# Designing a nanobody against quinol monooxygenase YgiN

The target was the quinol monooxygenase YgiN from Bacteroidota, and the sequence used may represent a single domain.

Target sequence: MKVVRVHYTARPEFVATNQQNIAAIVKELKSLNHPGIKYTTWLLPDGKTFMHFDQFESEEAHLVLQNLASFKKFAEELNSSQLEVEPKLELLNLVASTEVYF

Starting nanobody sequence: EVQLVESGGGVVQPGGSLRLSCAASGFTISSYSTYWYRQAAGIERELIAAINYDGDTGYVDSVKGRFTISRDNSENTMYLQMNSLRAEDTGLYYCARAGFGDDGLEPDESSIASWGQGTLVTVSS

The predicted pose of the binder on its target:
């Protein structure tokens, strides 16, 4: 199991576009229905800091997300959006959960 | 502002060693895939070593066993330890960063989001 936390701060004018791009990823993931992918994104109270909390059964499951057309569009636009704070990615270790994942 | 600054290049005899540094600013180096490229005179720039944000590494065959890529997250710096240097290792060495979300060990050069200025390594008798 691979668990990734990503956070970054968008410019205000990019927030709505970023939300649309994330919604497109969620839509594609729901259509694909890959059992090894849990993809969740939160918006912090400042209205512009995004926190992704992504869980993968395997490295293969993570590569599936990375290769989605919607993910590539999201990444391309994020990279060109001149973020206020660049993404920080952290690999997490599970301590405990009420959910049964993989 | 995203910046990558190489240092540690110089003149060395065949069989010698050098350690190159790539100091990153404006981003967390461990959150991205980062690479070393080199360019010899009259040749296209070539990928030589990679470290992705998972910590996996990759090398081109000509440097395997001689070069080691690493990073120090507390100093926000990537390194290339170069041992057993050969004349054909002479060239400009660039560090490079992928765009966010790219975890590849063999990127296309067109997918590189940021480049350093380069540091010169000369291996000469």
């Amino acid at each position: 199991m691979k668990v990734v936390r990503v956070h970054y701060t968008a410019r205000p004018e990019f927030v709505a576009t970023n939300q649309q791009n994330i919604a497109a990823i969620v839509k594609e993931l729901k259509s694909l229905n890959h059992p090894g992918i849990k993809y969740t994104t939160w918006l912090l109270p400042d209205g512009k800091t995004f926190m992704h909390f992504d869980q993968f059964e395997s490295e293969e499951a993570h590569l599936v997300l990375q290769n989605l057309a919607s993910f590539k569009k999201f990444a391309e636009e994020l990279n060109s959006s001149q973020l206020e704070v660049e993404p920080k990615l952290e690999l997490l270790n599970l301590v405990a959960s009420t959910e049964v994942y993989f | 502002e995203v910046q990558l600054v190489e240092s540690g290049g110089g003149v060395v005899q065949p069989g010698g060693s050098l350690r190159l540094s790539c100091a990153a600013s404006g981003f967390t180096i461990s959150s991205y895939s980062t690479y070393w490229y080199r360019q010899a005179a009259g040749i296209e720039r070539e990928l030589i070593a990679a470290i992705n944000y998972d910590g996996d590494t990759g090398y081109v065959d000509s440097v395997k066993g001689r070069f080691t890529i690493s990073r120090d997250n507390s100093e926000n710096t990537m390194y290339l330890q170069m041992n057993s240097l050969r004349a054909e290792d002479t060239g400009l060495y660039y560090c490079a960063r992928a765009g966010f979300g790219d975890d590849g060990l063999e990127p296309d050069e067109s997918s590189i989001a940021s480049w350093g200025q380069g540091t010169l390594v000369t291996v000469s008798s």

The site on the target combined strand residues (Lys2, Val6, Lys88, Leu89, Leu91), loop residues (Glu86, Pro87) and a helical stretch. That stretch ran from polar Glu59, His62 and Gln66 through nonpolar Phe71, Phe74, Ala75 and Leu78 to Asn79.

All structures and binding effects described here were predicted by computer, not measured in experiments. Each design was made from and compared with the parent, meaning the best design up to that point. Changes always refer to the nanobody.

## 1. Arg97→Met/Gly99→Ser/Phe100→Tyr

In the starting nanobody's CDR3, Arg97 formed a salt bridge with target Glu86, and Gly99 grazed target Asn79. Binder Phe100 rested against target Val6, Pro87 and Leu89, with its backbone hydrogen-bonded to Asn79. The design scored far below the parent and had no reliable binding pose. Losing the charge pair or bringing a hydroxyl into a nonpolar patch could each have been responsible.

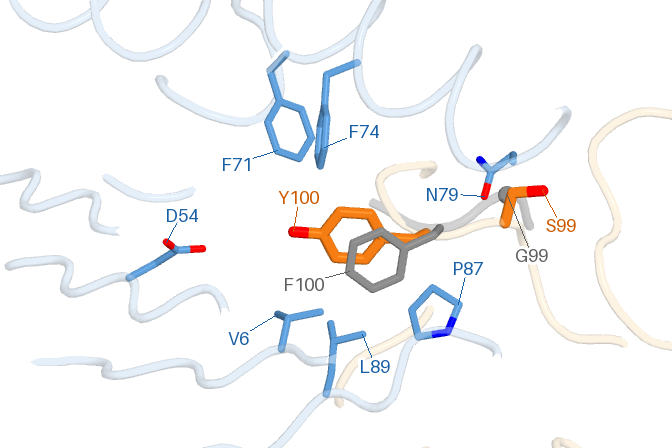
Phe100→Tyr and Gly99→Ser near target Val6, Asn79, Pro87 and Leu89, with old side chains in gray, new ones in orange and target residues in blue. The close-ups each come from a single predicted structure, whose polar contacts are dashed; only those that persist from model to model count as bonds in the text.

## 2. Phe100→Val

This single change replaced the ring that lay against target Val6, Pro87 and Leu89. Predicted binding was reduced, and the nanobody could not be placed with confidence. Valine is also hydrophobic, so it probably lacked the reach to fill the patch.

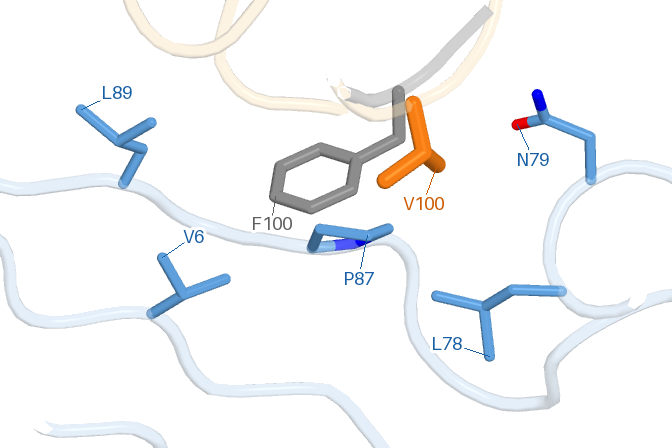
Phe100→Val among target Val6, Leu78, Asn79, Pro87 and Leu89.

## 3. Gly26→Asn/Ser31→Phe/Arg97→Leu

Binder Gly26 brushed target Glu86, the salt-bridge partner of binder Arg97. In CDR1, Ser31 touched target Lys88 and Leu89 and hydrogen-bonded to the Leu89 backbone. The result was far inferior by the score, with no dependable pose. Neither phenylalanine nor leucine can make the polar bond of the side chain it replaced, which may explain the drop.

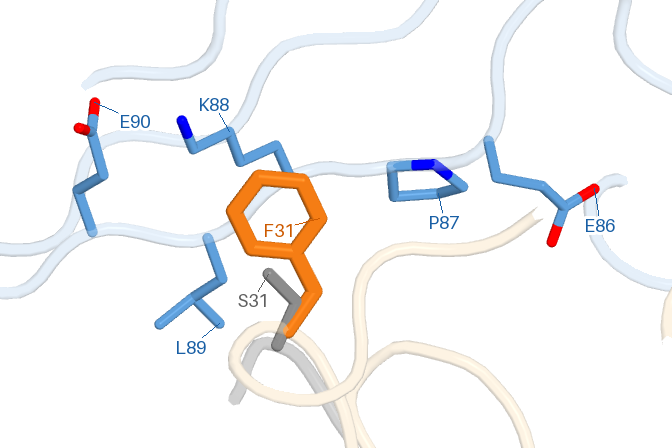
Ser31→Phe, overlaid on the parent's pose, beside target Pro87, Lys88 and Leu89.

## 4. Tyr32→Trp/Tyr53→Gln/Phe100→Trp

Tyr32 in CDR1 hydrogen-bonded to target Glu86. Tyr53 in CDR2 contacted target His62 and Leu89 and hydrogen-bonded to Gln66, while binder Phe100 occupied the nonpolar patch. Predicted binding was greatly reduced, and no clear arrangement emerged. The two tryptophans may have crowded the area around target Pro87, and glutamine offered less packing surface than tyrosine.

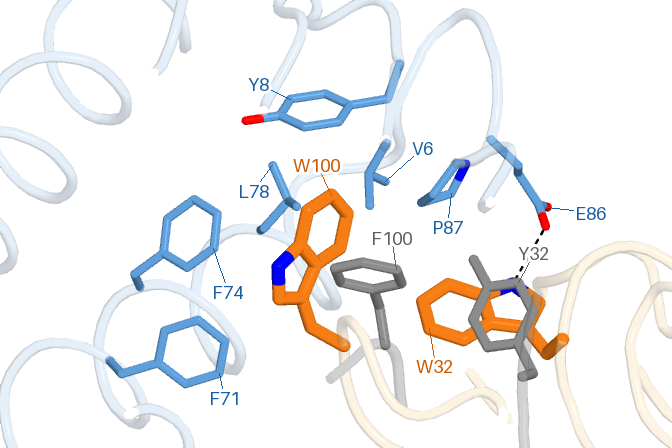
Phe100→Trp and Tyr32→Trp near target Val6, Phe74, Leu78, Glu86 and Pro87.

## 5. Ser31→Thr/Gly99→Ala

Each change added a methyl group, one where binder Ser31 met target Lys88 and Leu89, the other where binder Gly99 skimmed target Asn79. The design scored far below the parent, and its pose was uncertain. A tight fit against the target strand or an altered CDR3 backbone could account for this, but the two were not separated.

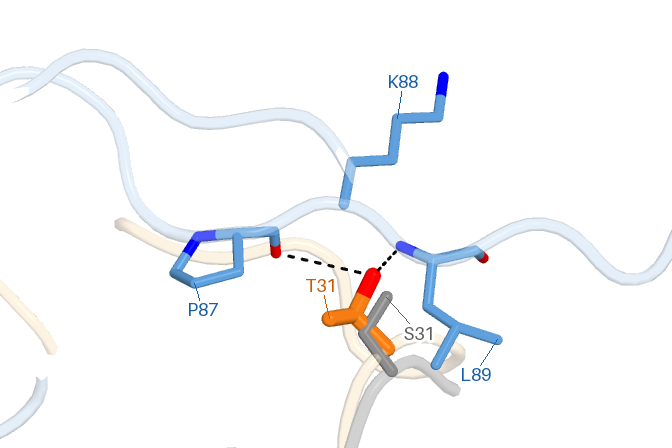
Ser31→Thr next to target Pro87, Lys88 and Leu89.

## 6. Phe100→Asn

A small amide replaced the ring contacting target Val6, Pro87 and Leu89. This design was far inferior by the score and yielded no trustworthy pose. The penalty exceeded that for valine, suggesting that nonpolar character mattered here as well as size.

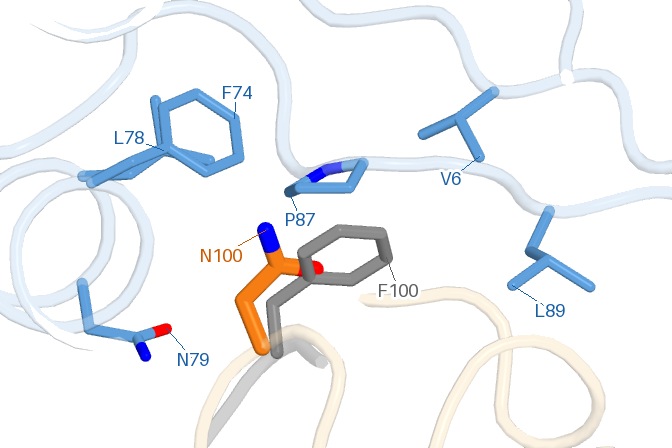
Phe100→Asn, overlaid on the parent's pose, among target Val6, Phe74, Leu78, Pro87 and Leu89.

## 7. Asp103→Tyr

Asp103 in CDR3 sat close to another negative charge, target Glu59. Predicted binding was greatly improved, and this design became the parent.

The new tyrosine leaned on target Gln66. Binder Tyr32 gained a hydrogen bond to the backbone of target Pro87, and binder Tyr53 switched its hydrogen bonding from target Gln66 to Lys2 and His62. Binder Asp54 lost its salt bridge to target Lys2. The benefit likely came from relieving repulsion while adding packing surface, possibly helped by the rearranged bonds.

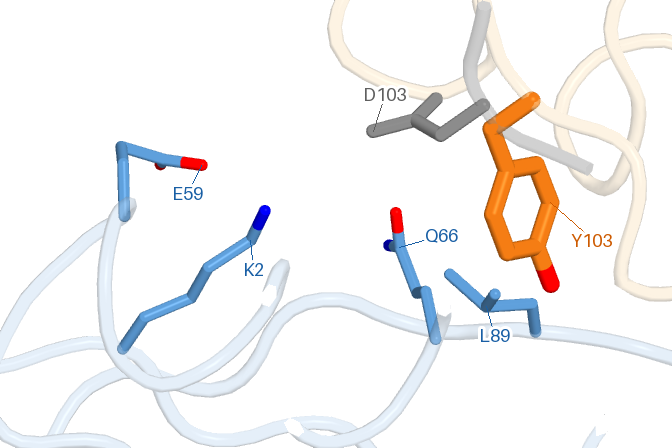
Asp103→Tyr with target Lys2, Glu59, Gln66 and Leu89.

## 8. Ile29→Leu/Gly104→Ser

Neither Ile29 in CDR1 nor Gly104 in CDR3 had a consistent contact with the target. Predicted binding was essentially unchanged, and the parent was kept. The replacements made no lasting contacts either, which probably explains the tolerance. The bond from binder Tyr32 to the target Pro87 backbone disappeared without evident cost.

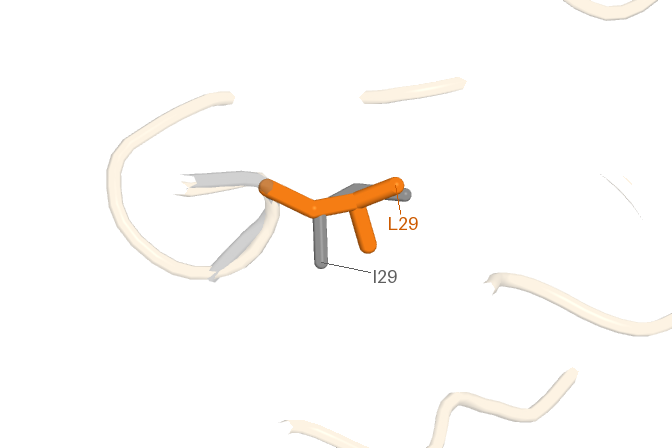
Ile29→Leu, with no target residue near enough to be shown.

## 9. Gly101→Val/Tyr103→Phe

In CDR3, Gly101 lightly touched target Phe71 and Ala75, and Tyr103 lay against target Gln66. The design scored below the parent.

Binder Val101 reached target Val6, Pro87 and Leu89, while binder Phe103 contacted target Gln66, Phe71 and Ala75. However, the hydrogen bonds from binder Tyr32 to target Pro87 and from binder Tyr53 to target His62 were lost. Valine may have competed with binder Phe100 for the same patch and shifted the loop.

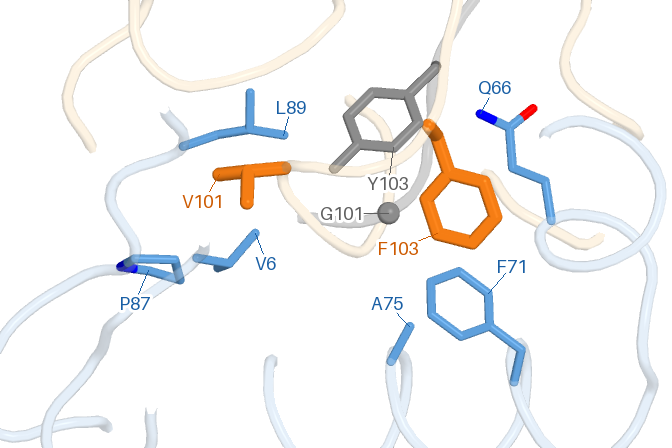
Tyr103→Phe and Gly101→Val with target Val6, Gln66, Phe71, Ala75, Pro87 and Leu89.

## 10. Tyr53→Val/Arg97→Ser/Tyr103→Trp

The parent's Tyr53 hydrogen-bonded to target Lys2 and His62 and lay against Lys2, Leu89 and Leu91. Its Arg97 paired with target Glu86, and its Tyr103 met target Gln66. Predicted binding was sharply reduced, leaving no reliable pose. Removing polar bonds on both sides of the site was a plausible cause, and the tryptophan's share was unknown.

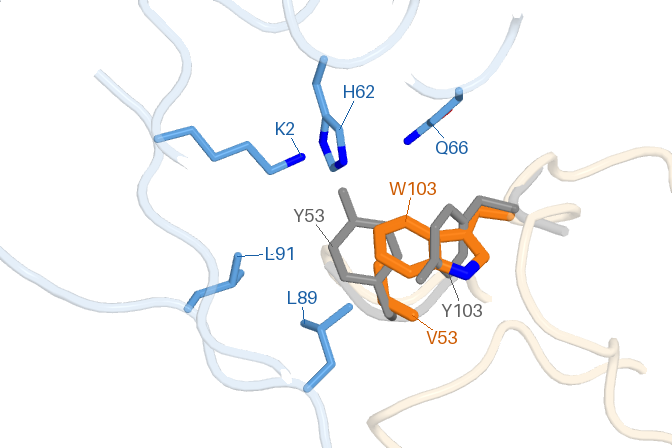
Tyr103→Trp and Tyr53→Val, overlaid on the parent's pose, near target Lys2, His62, Gln66, Leu89 and Leu91.

## 11. Asp54→Ser/Gly101→Asn

Asp54 in CDR2 lay near the like charge of target Glu59, and binder Gly101 just reached target Phe71 and Ala75. The design was far inferior by the score and could not be positioned reliably. Removing a repulsion would be expected to help, so the contacts alone did not explain this. Asparagine may have fitted poorly beside the helix.

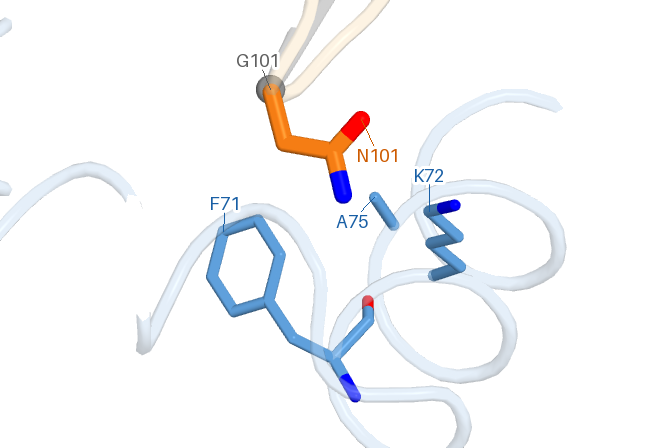
Gly101→Asn, overlaid on the parent's pose, beside target Phe71, Lys72 and Ala75.

## 12. Tyr53→Val

This time the tyrosine that bonded to target Lys2 and His62 and covered Leu89 and Leu91 was changed alone. The design scored far below the parent. Valine still touched both leucines, and binder Tyr103 gained contact with target His62, but valine's side chain cannot form hydrogen bonds. The position therefore seemed to need tyrosine's hydroxyl, its broad ring, or both.

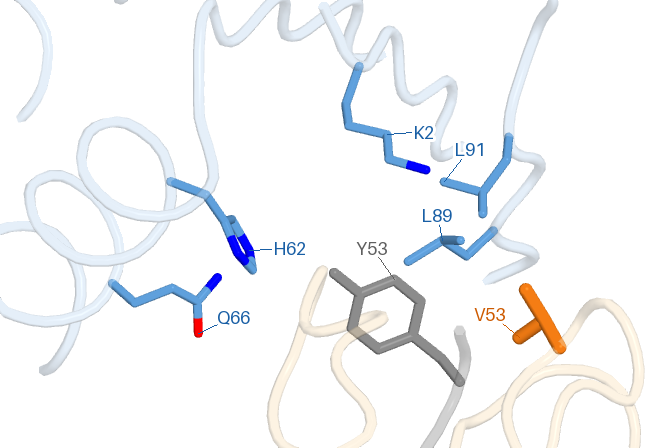
Tyr53→Val with target Lys2, His62, Gln66, Leu89 and Leu91.

## 13. Thr28→Gln/Asp54→Phe

Thr28 in CDR1 rested on target Lys88, and binder Asp54 was near target Glu59. Predicted binding was greatly reduced.

The glutamine kept the Lys88 contact, the phenylalanine met target Lys2, His62 and Leu91, and the backbone of binder Gly101 gained a hydrogen bond to target Gln66. Against that, binder Tyr53 lost its bonds to Lys2 and His62, and binder Tyr32 lost its bond to target Pro87. The new ring may have intruded on the partners of Tyr53.

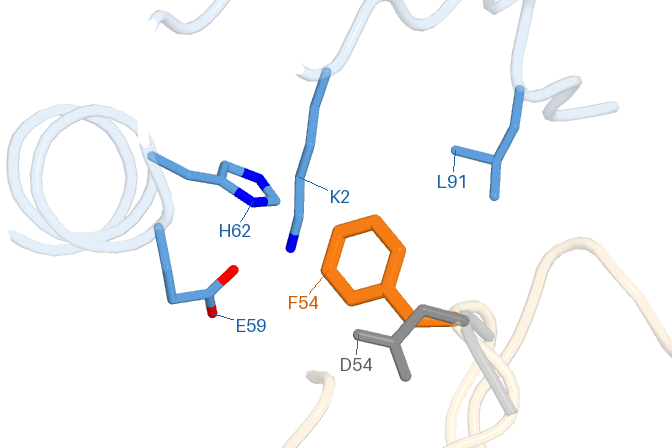
Asp54→Phe near target Lys2, Glu59, His62 and Leu91.

## 14. Tyr32→Phe/Ser33→Val

Binder Tyr32 hydrogen-bonded to target Glu86 and the Pro87 backbone, whereas binder Ser33 had no persistent target contact. The design was superior by the score and became the parent.

The phenylalanine settled against target Pro87, the valine made no regular contact, and binder Tyr53 lost its bond to target His62. Aromatic rings pack well against proline, and dropping the hydroxyl may have lowered the cost of shedding water. Valine could also have helped shape CDR1, so neither change could be credited alone.

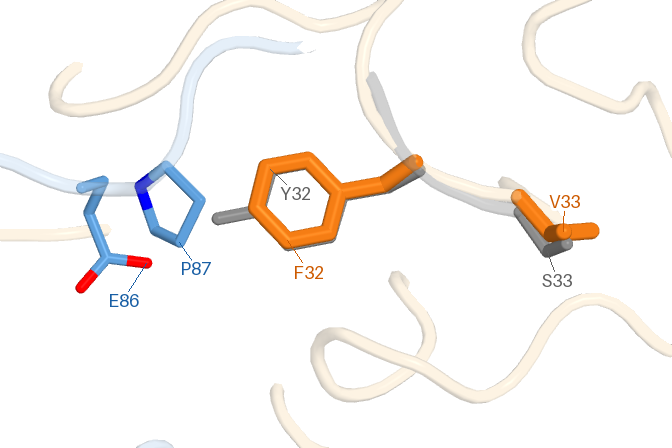
Tyr32→Phe and Ser33→Val with target Glu86 and Pro87.

## 15. Gly26→Tyr/Tyr53→His/Tyr103→Ser

Binder Gly26 grazed target Glu86, and binder Tyr53 bonded to target Lys2 while covering Leu89 and Leu91. Binder Tyr103 contacted target Gln66 and Leu89. The design scored far below the parent.

The new tyrosine still only brushed Glu86, the histidine retained just Leu89, and the serine hardly reached Gln66. Shrinking two well-engaged tyrosines probably cost packing that the added ring did not replace.

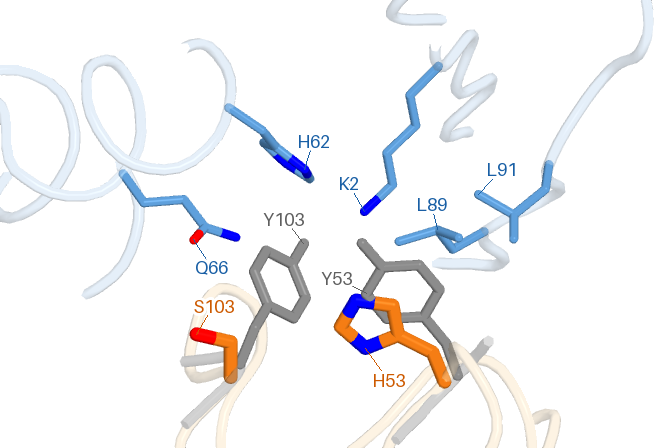
Tyr53→His and Tyr103→Ser with target Lys2, His62, Gln66, Leu89 and Leu91.

## 16. Asp54→Glu/Gly99→Pro/Ser111→Lys

Binder Asp54 sat near target Glu59, binder Gly99 skimmed target Asn79, and Ser111 in CDR3 had no consistent contact. Predicted binding was improved, and all three changes were kept.

The glutamate formed a salt bridge with target Lys2 and touched Leu91, although it remained near Glu59. Binder Tyr103 added contact with target His62. The proline still only grazed Asn79, and the new lysine found no steady partner. Glutamate's extra reach may have helped, as may a stiffer CDR3, but the contributions were not isolated.

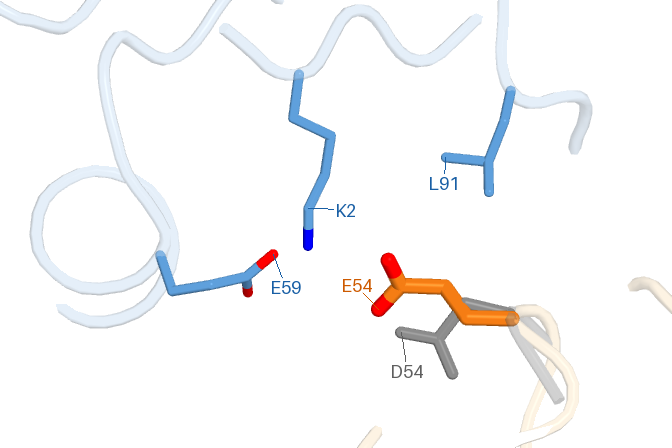
Asp54→Glu with target Lys2, Glu59 and Leu91.

## The final design

Design 16 was the best overall. It scored far above the starting nanobody, had a confidently predicted interface, and carried Tyr32→Phe/Ser33→Val/Asp54→Glu/Gly99→Pro/Asp103→Tyr/Ser111→Lys.

Final sequence: EVQLVESGGGVVQPGGSLRLSCAASGFTISSFVTYWYRQAAGIERELIAAINYEGDTGYVDSVKGRFTISRDNSENTMYLQMNSLRAEDTGLYYCARAPFGDYGLEPDESKIASWGQGTLVTVSS

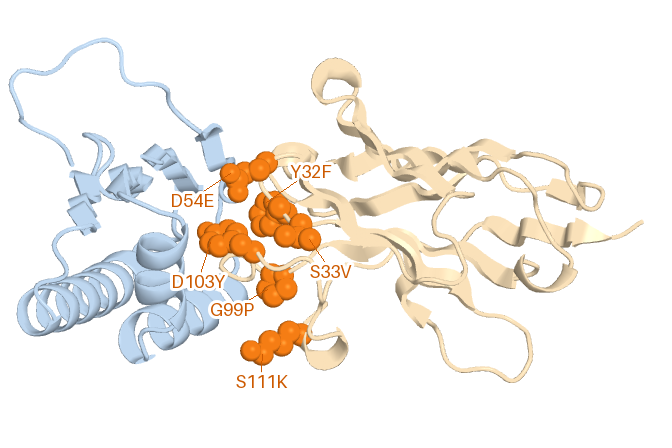
The whole final complex, with the target in pale blue, the nanobody in pale orange and side chains that differ from the start as orange spheres.

## What the target wanted from a binder

The clearest predictions came from single changes, which favored aromatic residues at three binder positions. Phe100 ended up against target Val6, Phe74, Leu78 and Pro87, and smaller or polar replacements scored lower. Tyr53 combined a hydrogen bond to target Lys2 with packing against Leu89 and Leu91. Tyr103 covered target His62, Gln66 and Leu89 and was strongly preferred to an aspartate near Glu59.

Evidence from combined changes was less direct. It favored keeping binder Arg97 opposite target Glu86, which binder Val2 and Phe27 also touched, and a small hydrogen-bonding Ser31 at the target Leu89 backbone. It also supported binder Phe32 against target Pro87 and binder Glu54 reaching target Lys2, alongside Val33, Pro99 and Lys111.

The predictions argued against shrinking the three central aromatics or removing the charge of Arg97, and, more tentatively, against enlarging binder Ser31 or Gly101 or placing a ring at position 54. Overall, they favored aromatic packing flanked by complementary charges, and extra nonpolar contact did not by itself ensure better predicted binding.